# Side-chain changes in a minibinder against ribosomal protein L7/L12

The target, bacterial 50S ribosomal protein L7/L12: MSQASKLLLIKEMVESADASLHSAKMILDELTGGQSKKSYTKIAEKLPDLSGDKDDEGEKIVEGIFNGQNMTGRDKNEYPVPANYASKSKLVPGDTLKLTIKEDGSFLYKQIGPVERDRIVGTLTYEDSQYKVIANRKAYKVLLASVTYFKAEVGDKVTLVVPKNEESEWGAIENVLPKDSEEIDLDEEI

The starting 63-residue minibinder: NESPLEMHLREFRAQLRYFKGNSPRMKLQTYKIYVDDAIEEFGDPSPEFFQKLLDIYLDVVNQ

The two are predicted to dock like this:
């Protein structure tokens, strides 16, 4: 193995150890009565950007297509999308996103091109360690963040949005329907 | 059944492994996302939960 290859390996090992030490310090602060669990977010923001994807121009913009969990950029790279953002924005596969990579390495997403949607009704299930909505004899994966945000439970009827013009593995929960769908006989008058 | 917190940890590991062949930035961003999402979705998870998130991250990035 070349000396240059060994130097790159050592550098990567040192940078990983530094990140681990920083994270450990933040957790220690929390365990000893530190200020905030939000410090994990700040730990992540302070970790070095090891990708080397820095431009002299500052912010980098990547446009891409949401695939149900992540974004496939026009640069053909994959980018992680926050599940809470995807759930609240009701993203479905095919939606166009704009990613801004700031100088500090932080990722900011904005939906800039939604696809046409159908709204369908289905039943929330949990199968093979995955939440799904069964609608029209098809199973659509849904994000855990959507289930928790809407406080949905297995067996609930939900409205789901899906891409209108293409089949999709994923859908976005729009709302949870009332469980009391049965008519109740309230003839209590005499 | 698996609790929502346990599902969060399992999904985090799966997403980290999805980005294993990518730059370290993608794994780091995934970690930041899952920390922020846990705070927002679950309110005030225990320090032990955040320790598990960190342990998962370090396990994957050190492989």
């Amino acid at each position: 193995m070349s000396q240059a290859s060994k130097l790159l390996l050592i550098k990567e090992m040192v940078e990983s150890a530094d990140a681990s030490l920083h994270s450990a310090k933040m957790i220690l602060d929390e365990l000893t009565g530190g200020q905030s669990k939000k410090s994990y977010t700040k730990i992540a923001e302070k970790l070095p950007d090891l990708s080397g994807d820095k431009d002299d121009e500052g912010e980098k913009i990547v446009e891409g297509i949401f695939n149900g969990q992540n974004m496939t950029g026009r640069d053909k790279n994959e980018y992680p999308v926050p599940a809470n953002y995807a759930s609240k924005s009701k993203l479905v596969p095919g939606d166009t996103l704009k990613l801004t990579i700031k100088e500090d390495g932080s990722f900011l997403y904005k939906q800039i091109g939604p696809v046409e949607r159908d709204r369908i009704v289905g039943t929330l299930t949990y199968e093979d360690s995955q939440y799904k909505v069964i609608a029209n004899r098809k199973a659509y994966k849904v994000l855990l963040a959507s289930v928790t945000y809407f406080k949905a439970e297995v067996g609930d009827k939900v409205t789901l949005v899906v891409p209108k013009n293409e089949e999709s593995e994923w859908g976005a929960i729009e709302n949870v329907l009332p469980k009391d769908s049965e008519e109740i006989d309230l003839d209590e008058e005499i | 059944n698996e609790s929502p917190l346990e599902m969060h940890l399992r999904e985090f590991r799966a997403q980290l492994r999805y980005f294993k062949g990518n730059s370290p930035r993608m794994k780091l961003q995934t970690y930041k996302i899952y920390v922020d999402d846990a705070i927002e979705e679950f309110g005030d998870p225990s320090p032990e939960f955040f320790q598990k998130l960190l342990d998962i991250y370090l396990d994957v990035v050190n492989q």

The site centred on the target's strand residues N70, E78, Y79, P80 and F107. It extended past P82 to the helical residues A83, N84, K88, L144, A145 and T148, and on to Y126 and Y131. The binder engaged it mainly through helices 1 and 2.

Every structure and outcome here reflects a computed view of the interface, not a laboratory measurement. Each variant was compared with the reference, meaning the best design up to that point.

## Q29L

Binder Q29, in helix 2, lay against target F107 and hydrogen-bonded to the backbone of target G105. With Q29L included, the binder was predicted to fall far short of the reference, and the starting design was retained. The variant could not be placed reliably on the target. Leucine may have fitted poorly beside the polar backbone, but there were no contacts to confirm this.

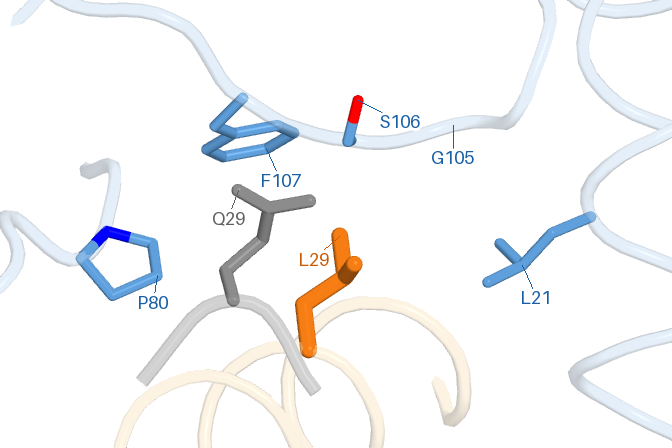
Q29L, with the old side chain gray, the new one orange, and target L21, P80, G105, S106 and F107 blue. In every panel, a dashed line is a polar contact in that particular model; the text goes by what most predictions agree on, which may be fewer bonds.

## Y18F + F50L

Binder Y18, in helix 1, rested on target E78 and hydrogen-bonded to it; F50, in helix 3, had no lasting target contact. Judged against the reference, the variant's predicted hold was firmer, and both changes were kept. F18 still rested on target E78, while L50 stayed off the interface. The binder shifted, and its E11 left target L144. The hydroxyl appeared dispensable, but the contacts did not explain the gain, and neither change could be credited alone.

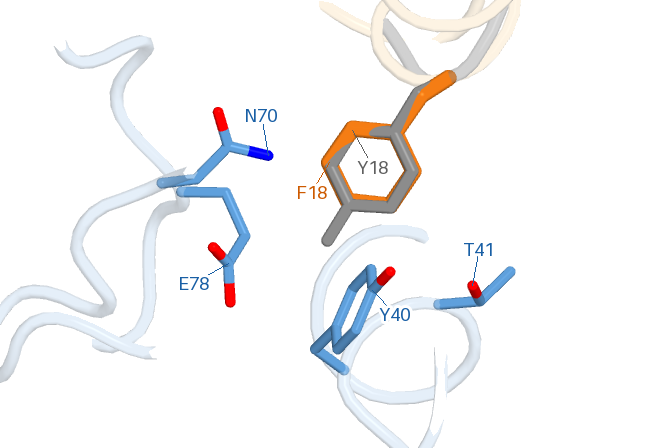
Y18F near target Y40, T41, N70 and E78, with the old binder overlaid on the new pose.

## E40N

Binder E40, in helix 2, touched target N84 and formed a salt bridge with target K88. After E40N, binding was expected to be looser, so glutamate stayed. N40 only grazed target N84, and binder E41 moved its packing from target T148 to N84. The shorter, neutral amide probably lacked both the reach and the charge to pair with the lysine.

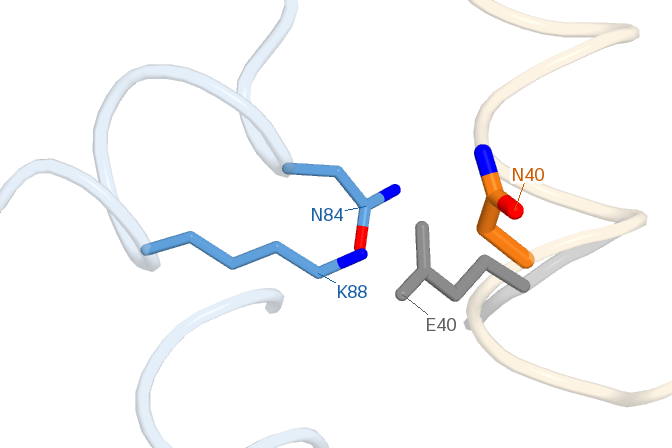
E40N beside target N84 and K88.

## E41N

Binder E41, in helix 2, contacted target A145 and T148, hydrogen-bonding to the latter. With E41N in place, the binder was predicted to outbind the reference, which it replaced. N41 hydrogen-bonded to target N84. In the adjusted pose binder E40 did so too, and binder E11 regained target L144. A neutral residue may have suited this uncharged patch better than a carboxylate, which is costly to withdraw from water.

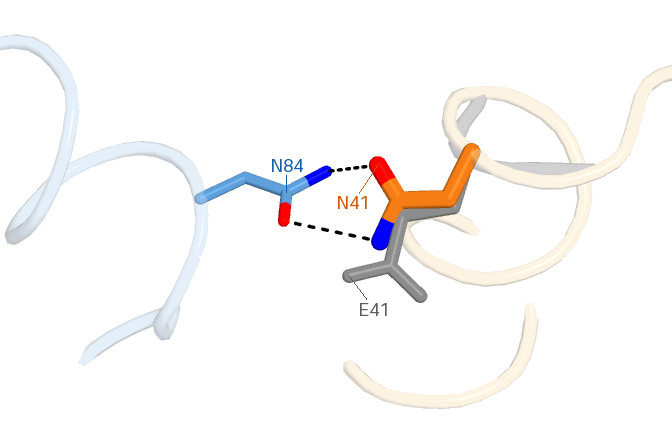
E41N beside target N84, with the old binder overlaid on the new pose.

## Q15S + Q29V

Binder Q15, in helix 1, hydrogen-bonded to target N70, while binder Q29 still met target G105 and F107. Relative to the reference, the modelled hold was looser, and neither change was kept. S15 lost touch with the target, and V29 retained only target F107. The shorter side chains' lost hydrogen bonds probably outweighed new packing by binder M26 and F42 against target P80 and T148, respectively, though each change's share was unresolved.

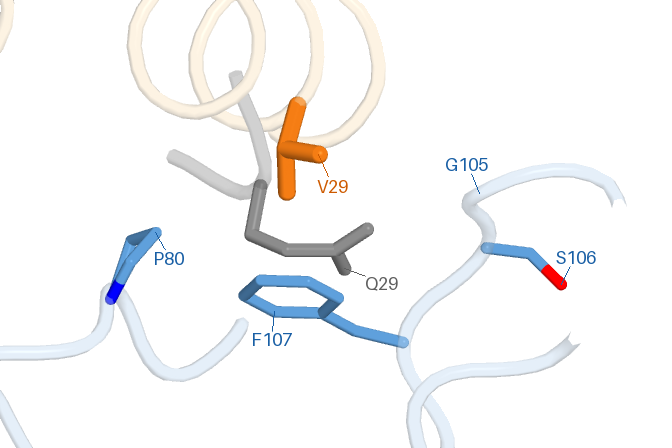
Q29V among target P80, G105, S106 and F107.

## D55S

Binder D55, in helix 3, made no persistent contact with the target. After D55S, the binder was predicted to bind more loosely, and the reference stood. Serine made no such contact either, although the pose moved. The contacts left this loss unexplained.

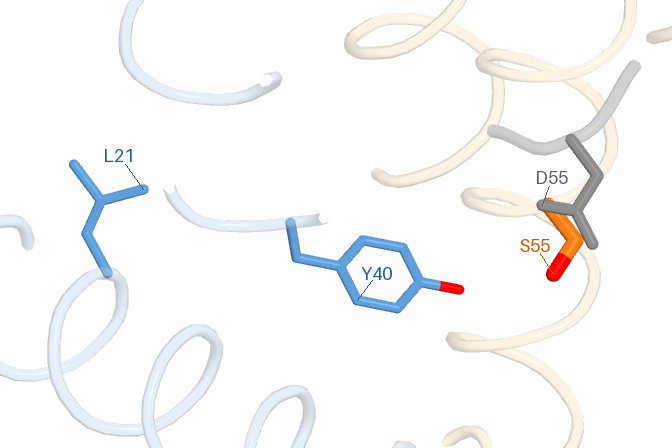
D55S, shown with target L21 and Y40.

## T30V

Binder T30, in helix 2, only brushed target P80. Carrying T30V, the binder was expected to outperform the reference, and the change was adopted. V30 settled against target P80, as did binder M26. Valine resembles threonine in shape but has a methyl in place of the hydroxyl, which probably made it a better partner for the nonpolar proline ring.

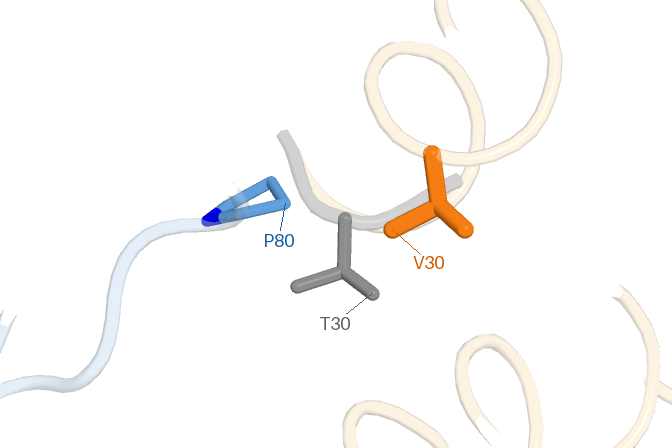
T30V beside target P80.

## R25E + N41M

Both positions lay in binder helix 2. R25, initially paired with target D53, no longer had a stable partner; N41 hydrogen-bonded to target N84 and touched target T148. Compared with the reference, the variant's computed grip was firmer, and both changes were carried forward.

E25 remained unengaged, whereas M41 lay across target N84, L144 and A145. As the pose shifted, binder D37 and E40 each lost a hydrogen bond to target N84, and binder E11 left target L144. Methionine's flexible, nonpolar chain plausibly repaid those losses, but its effect was not separated from the charge reversal at position 25.

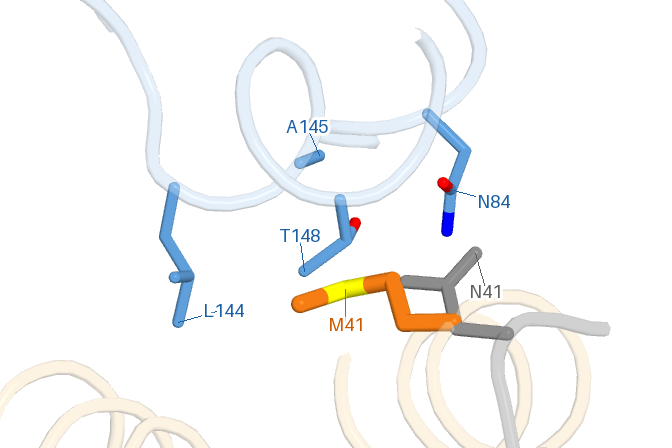
N41M among target N84, L144, A145 and T148.

## F19N + Q29A

Binder F19, in helix 1, covered target N70, E78, Y79 and P80; binder Q29 by now touched only target F107. After the two changes, weaker binding was predicted, and both were dropped. N19 scarcely reached target E78, while A29 still met target F107. The loss of the broad aromatic surface seemed the likelier cause.

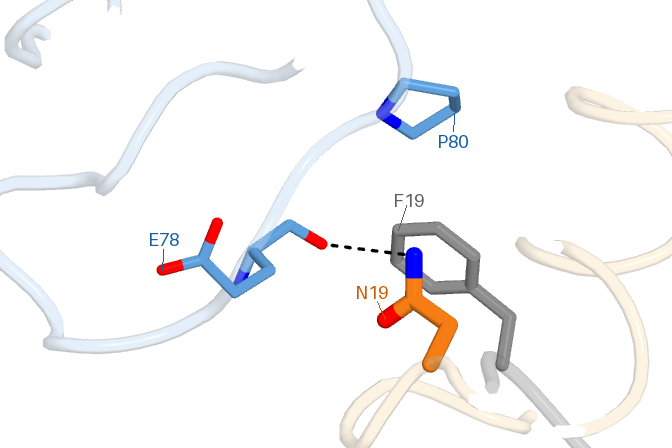
F19N near target E78 and P80, with the old binder overlaid on the new pose.

## F19H + M26E

Binder F19 shared target Y79 and P80 with M26 of helix 2, which also reached target F107. With this pair included, the binder was predicted to underperform the reference by a wide margin, so neither was kept. H19 preserved most of the ring's packing and hydrogen-bonded to target N70 and the E78 backbone, but E26 disengaged. A charge facing a nonpolar patch was probably costly, although histidine may have contributed.

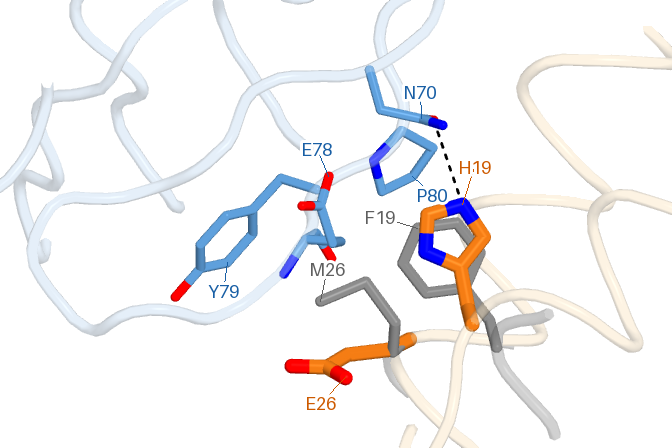
F19H + M26E near target N70, E78, Y79 and P80, with the old binder overlaid on the new pose.

## V30F + M41H

In binder helix 2, V30 sat against target P80, and M41 against target N84, L144 and A145. Judged against the reference, the predicted hold was far looser, and the variant was set aside. No dependable pose emerged. Rigid rings may have crowded sites that had accepted aliphatic chains, but either change could have been responsible.

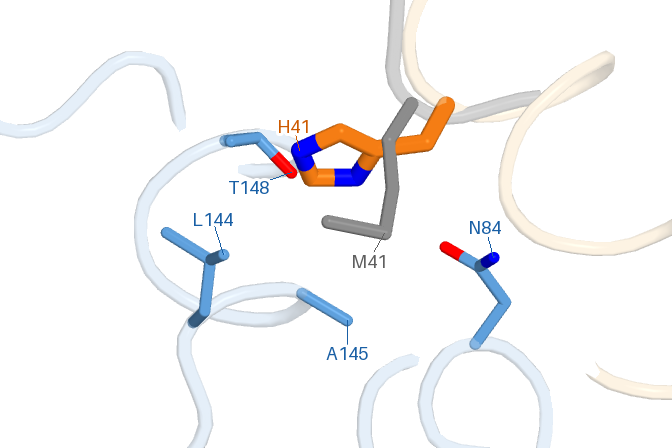
M41H near target N84, L144, A145 and T148, with the variant overlaid on the earlier design's pose.

## F19W

Binder F19 spanned target N70 and E78 through P80. After F19W, binding was expected to weaken, and phenylalanine remained. Tryptophan met the same residues and added a hydrogen bond to the backbone of target E78, but the binder shifted and its M26 lost target P80. The larger ring seemed to gain its bond at the expense of neighbouring packing.

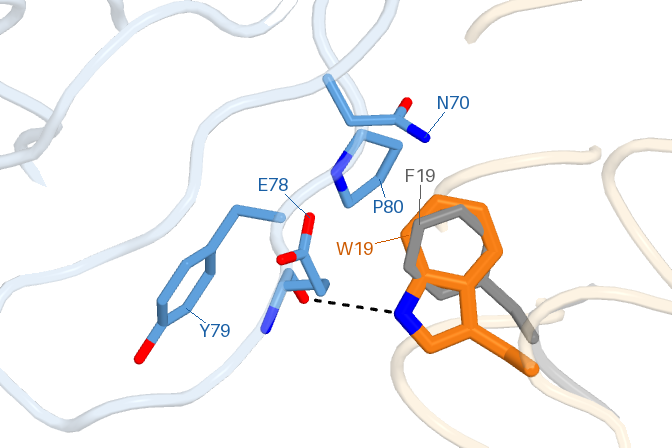
F19W against target N70, E78, Y79 and P80, with the old binder overlaid on the new pose.

## F18L + D37H

Binder F18 leaned on target E78. Binder D37, in helix 2, hydrogen-bonded to the backbone of target A83 and to target N84, against which it also packed. With both changes present, the binder was predicted to trail far behind the reference, which was retained. L18 merely skimmed target N70, H37 exchanged the hydrogen bonds for contact with target A145, and binder M41 lost target L144 and A145. Disruption around position 37 offered a plausible explanation, without excluding a cost from F18L.

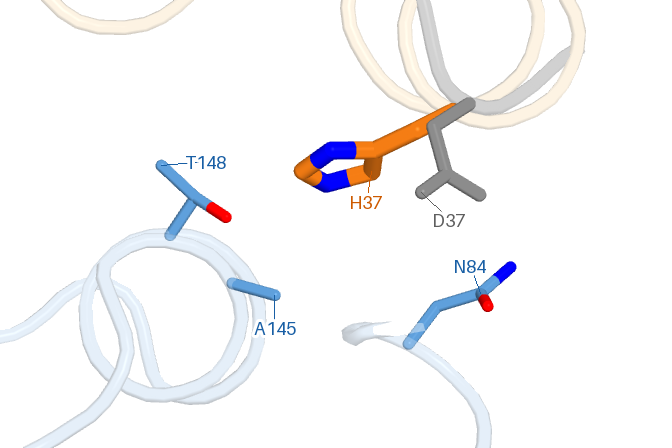
D37H near target N84, A145 and T148, with the old binder overlaid on the new pose.

## Q29A

Binder Q29 rested on target F107, without its original bond to target G105. Against the reference, the variant's modelled hold was neither appreciably firmer nor looser, and glutamine stayed. Alanine maintained the contact, suggesting that a small side chain sufficed in this background. That also pointed to F19N as the main liability in F19N + Q29A.

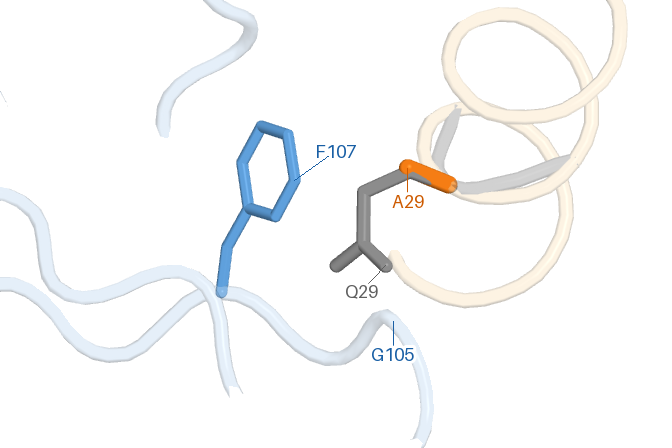
Q29A beside target G105 and F107, with the old binder overlaid on the new pose.

## V30I + D37M

Binder V30 contacted target P80, while binder D37 held its hydrogen bonds to target A83 and N84. After these changes, looser binding was predicted, and the reference was unchanged. I30 still met target P80, and M37 lay along target P82, A83 and N84. This packing, even with a regained bond from binder E40 to target N84, probably could not replace aspartate's polar network, though isoleucine's extra bulk may also have mattered.

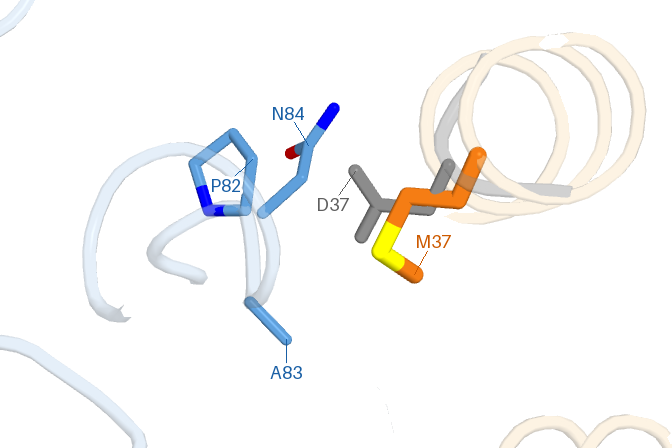
D37M beside target P82, A83 and N84.

## The final design: Y18F + R25E + T30V + E41M + F50L

The best design overall came from the R25E + N41M variant: NESPLEMHLREFRAQLRFFKGNSPEMKLQVYKIYVDDAIEMFGDPSPEFLQKLLDIYLDVVNQ

It was predicted to bind far better than the starting design, and its interface was modelled with confidence.

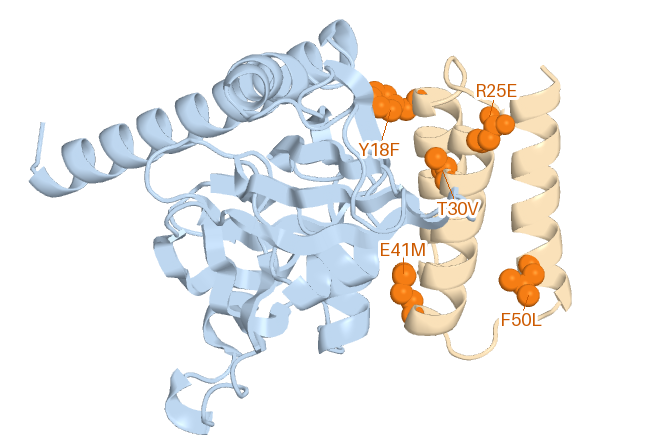
The final complex, with the target pale blue, the binder pale orange and side chains that differ from the start as orange spheres.

## What this target wants from a binder

The predictions favored closely fitted nonpolar side chains over target Y79, P80, P82 and F107, supplied by binder F19, M26, V30 and I33. Phenylalanine outdid tryptophan at position 19, and valine outdid threonine at 30. Around target A83, N84 and K88, they favored acidic partners: binder D37 for hydrogen bonds and E40 for a salt bridge. Binder position 41 did better uncharged, with methionine reaching target L144 and A145 in the best design. Binder Q15 and F18 added contacts with target N70 and E78, while binder E2, M7 and R10 also met the target but were never varied.

The predictions argued against leucine at binder position 29, although alanine was tolerated in a later background, and against serine at 55, away from the interface. On the less certain evidence of paired changes, they also discouraged a small polar residue at 19, a charge at 26, rings at 30 or 41, and replacement of Q15 or D37.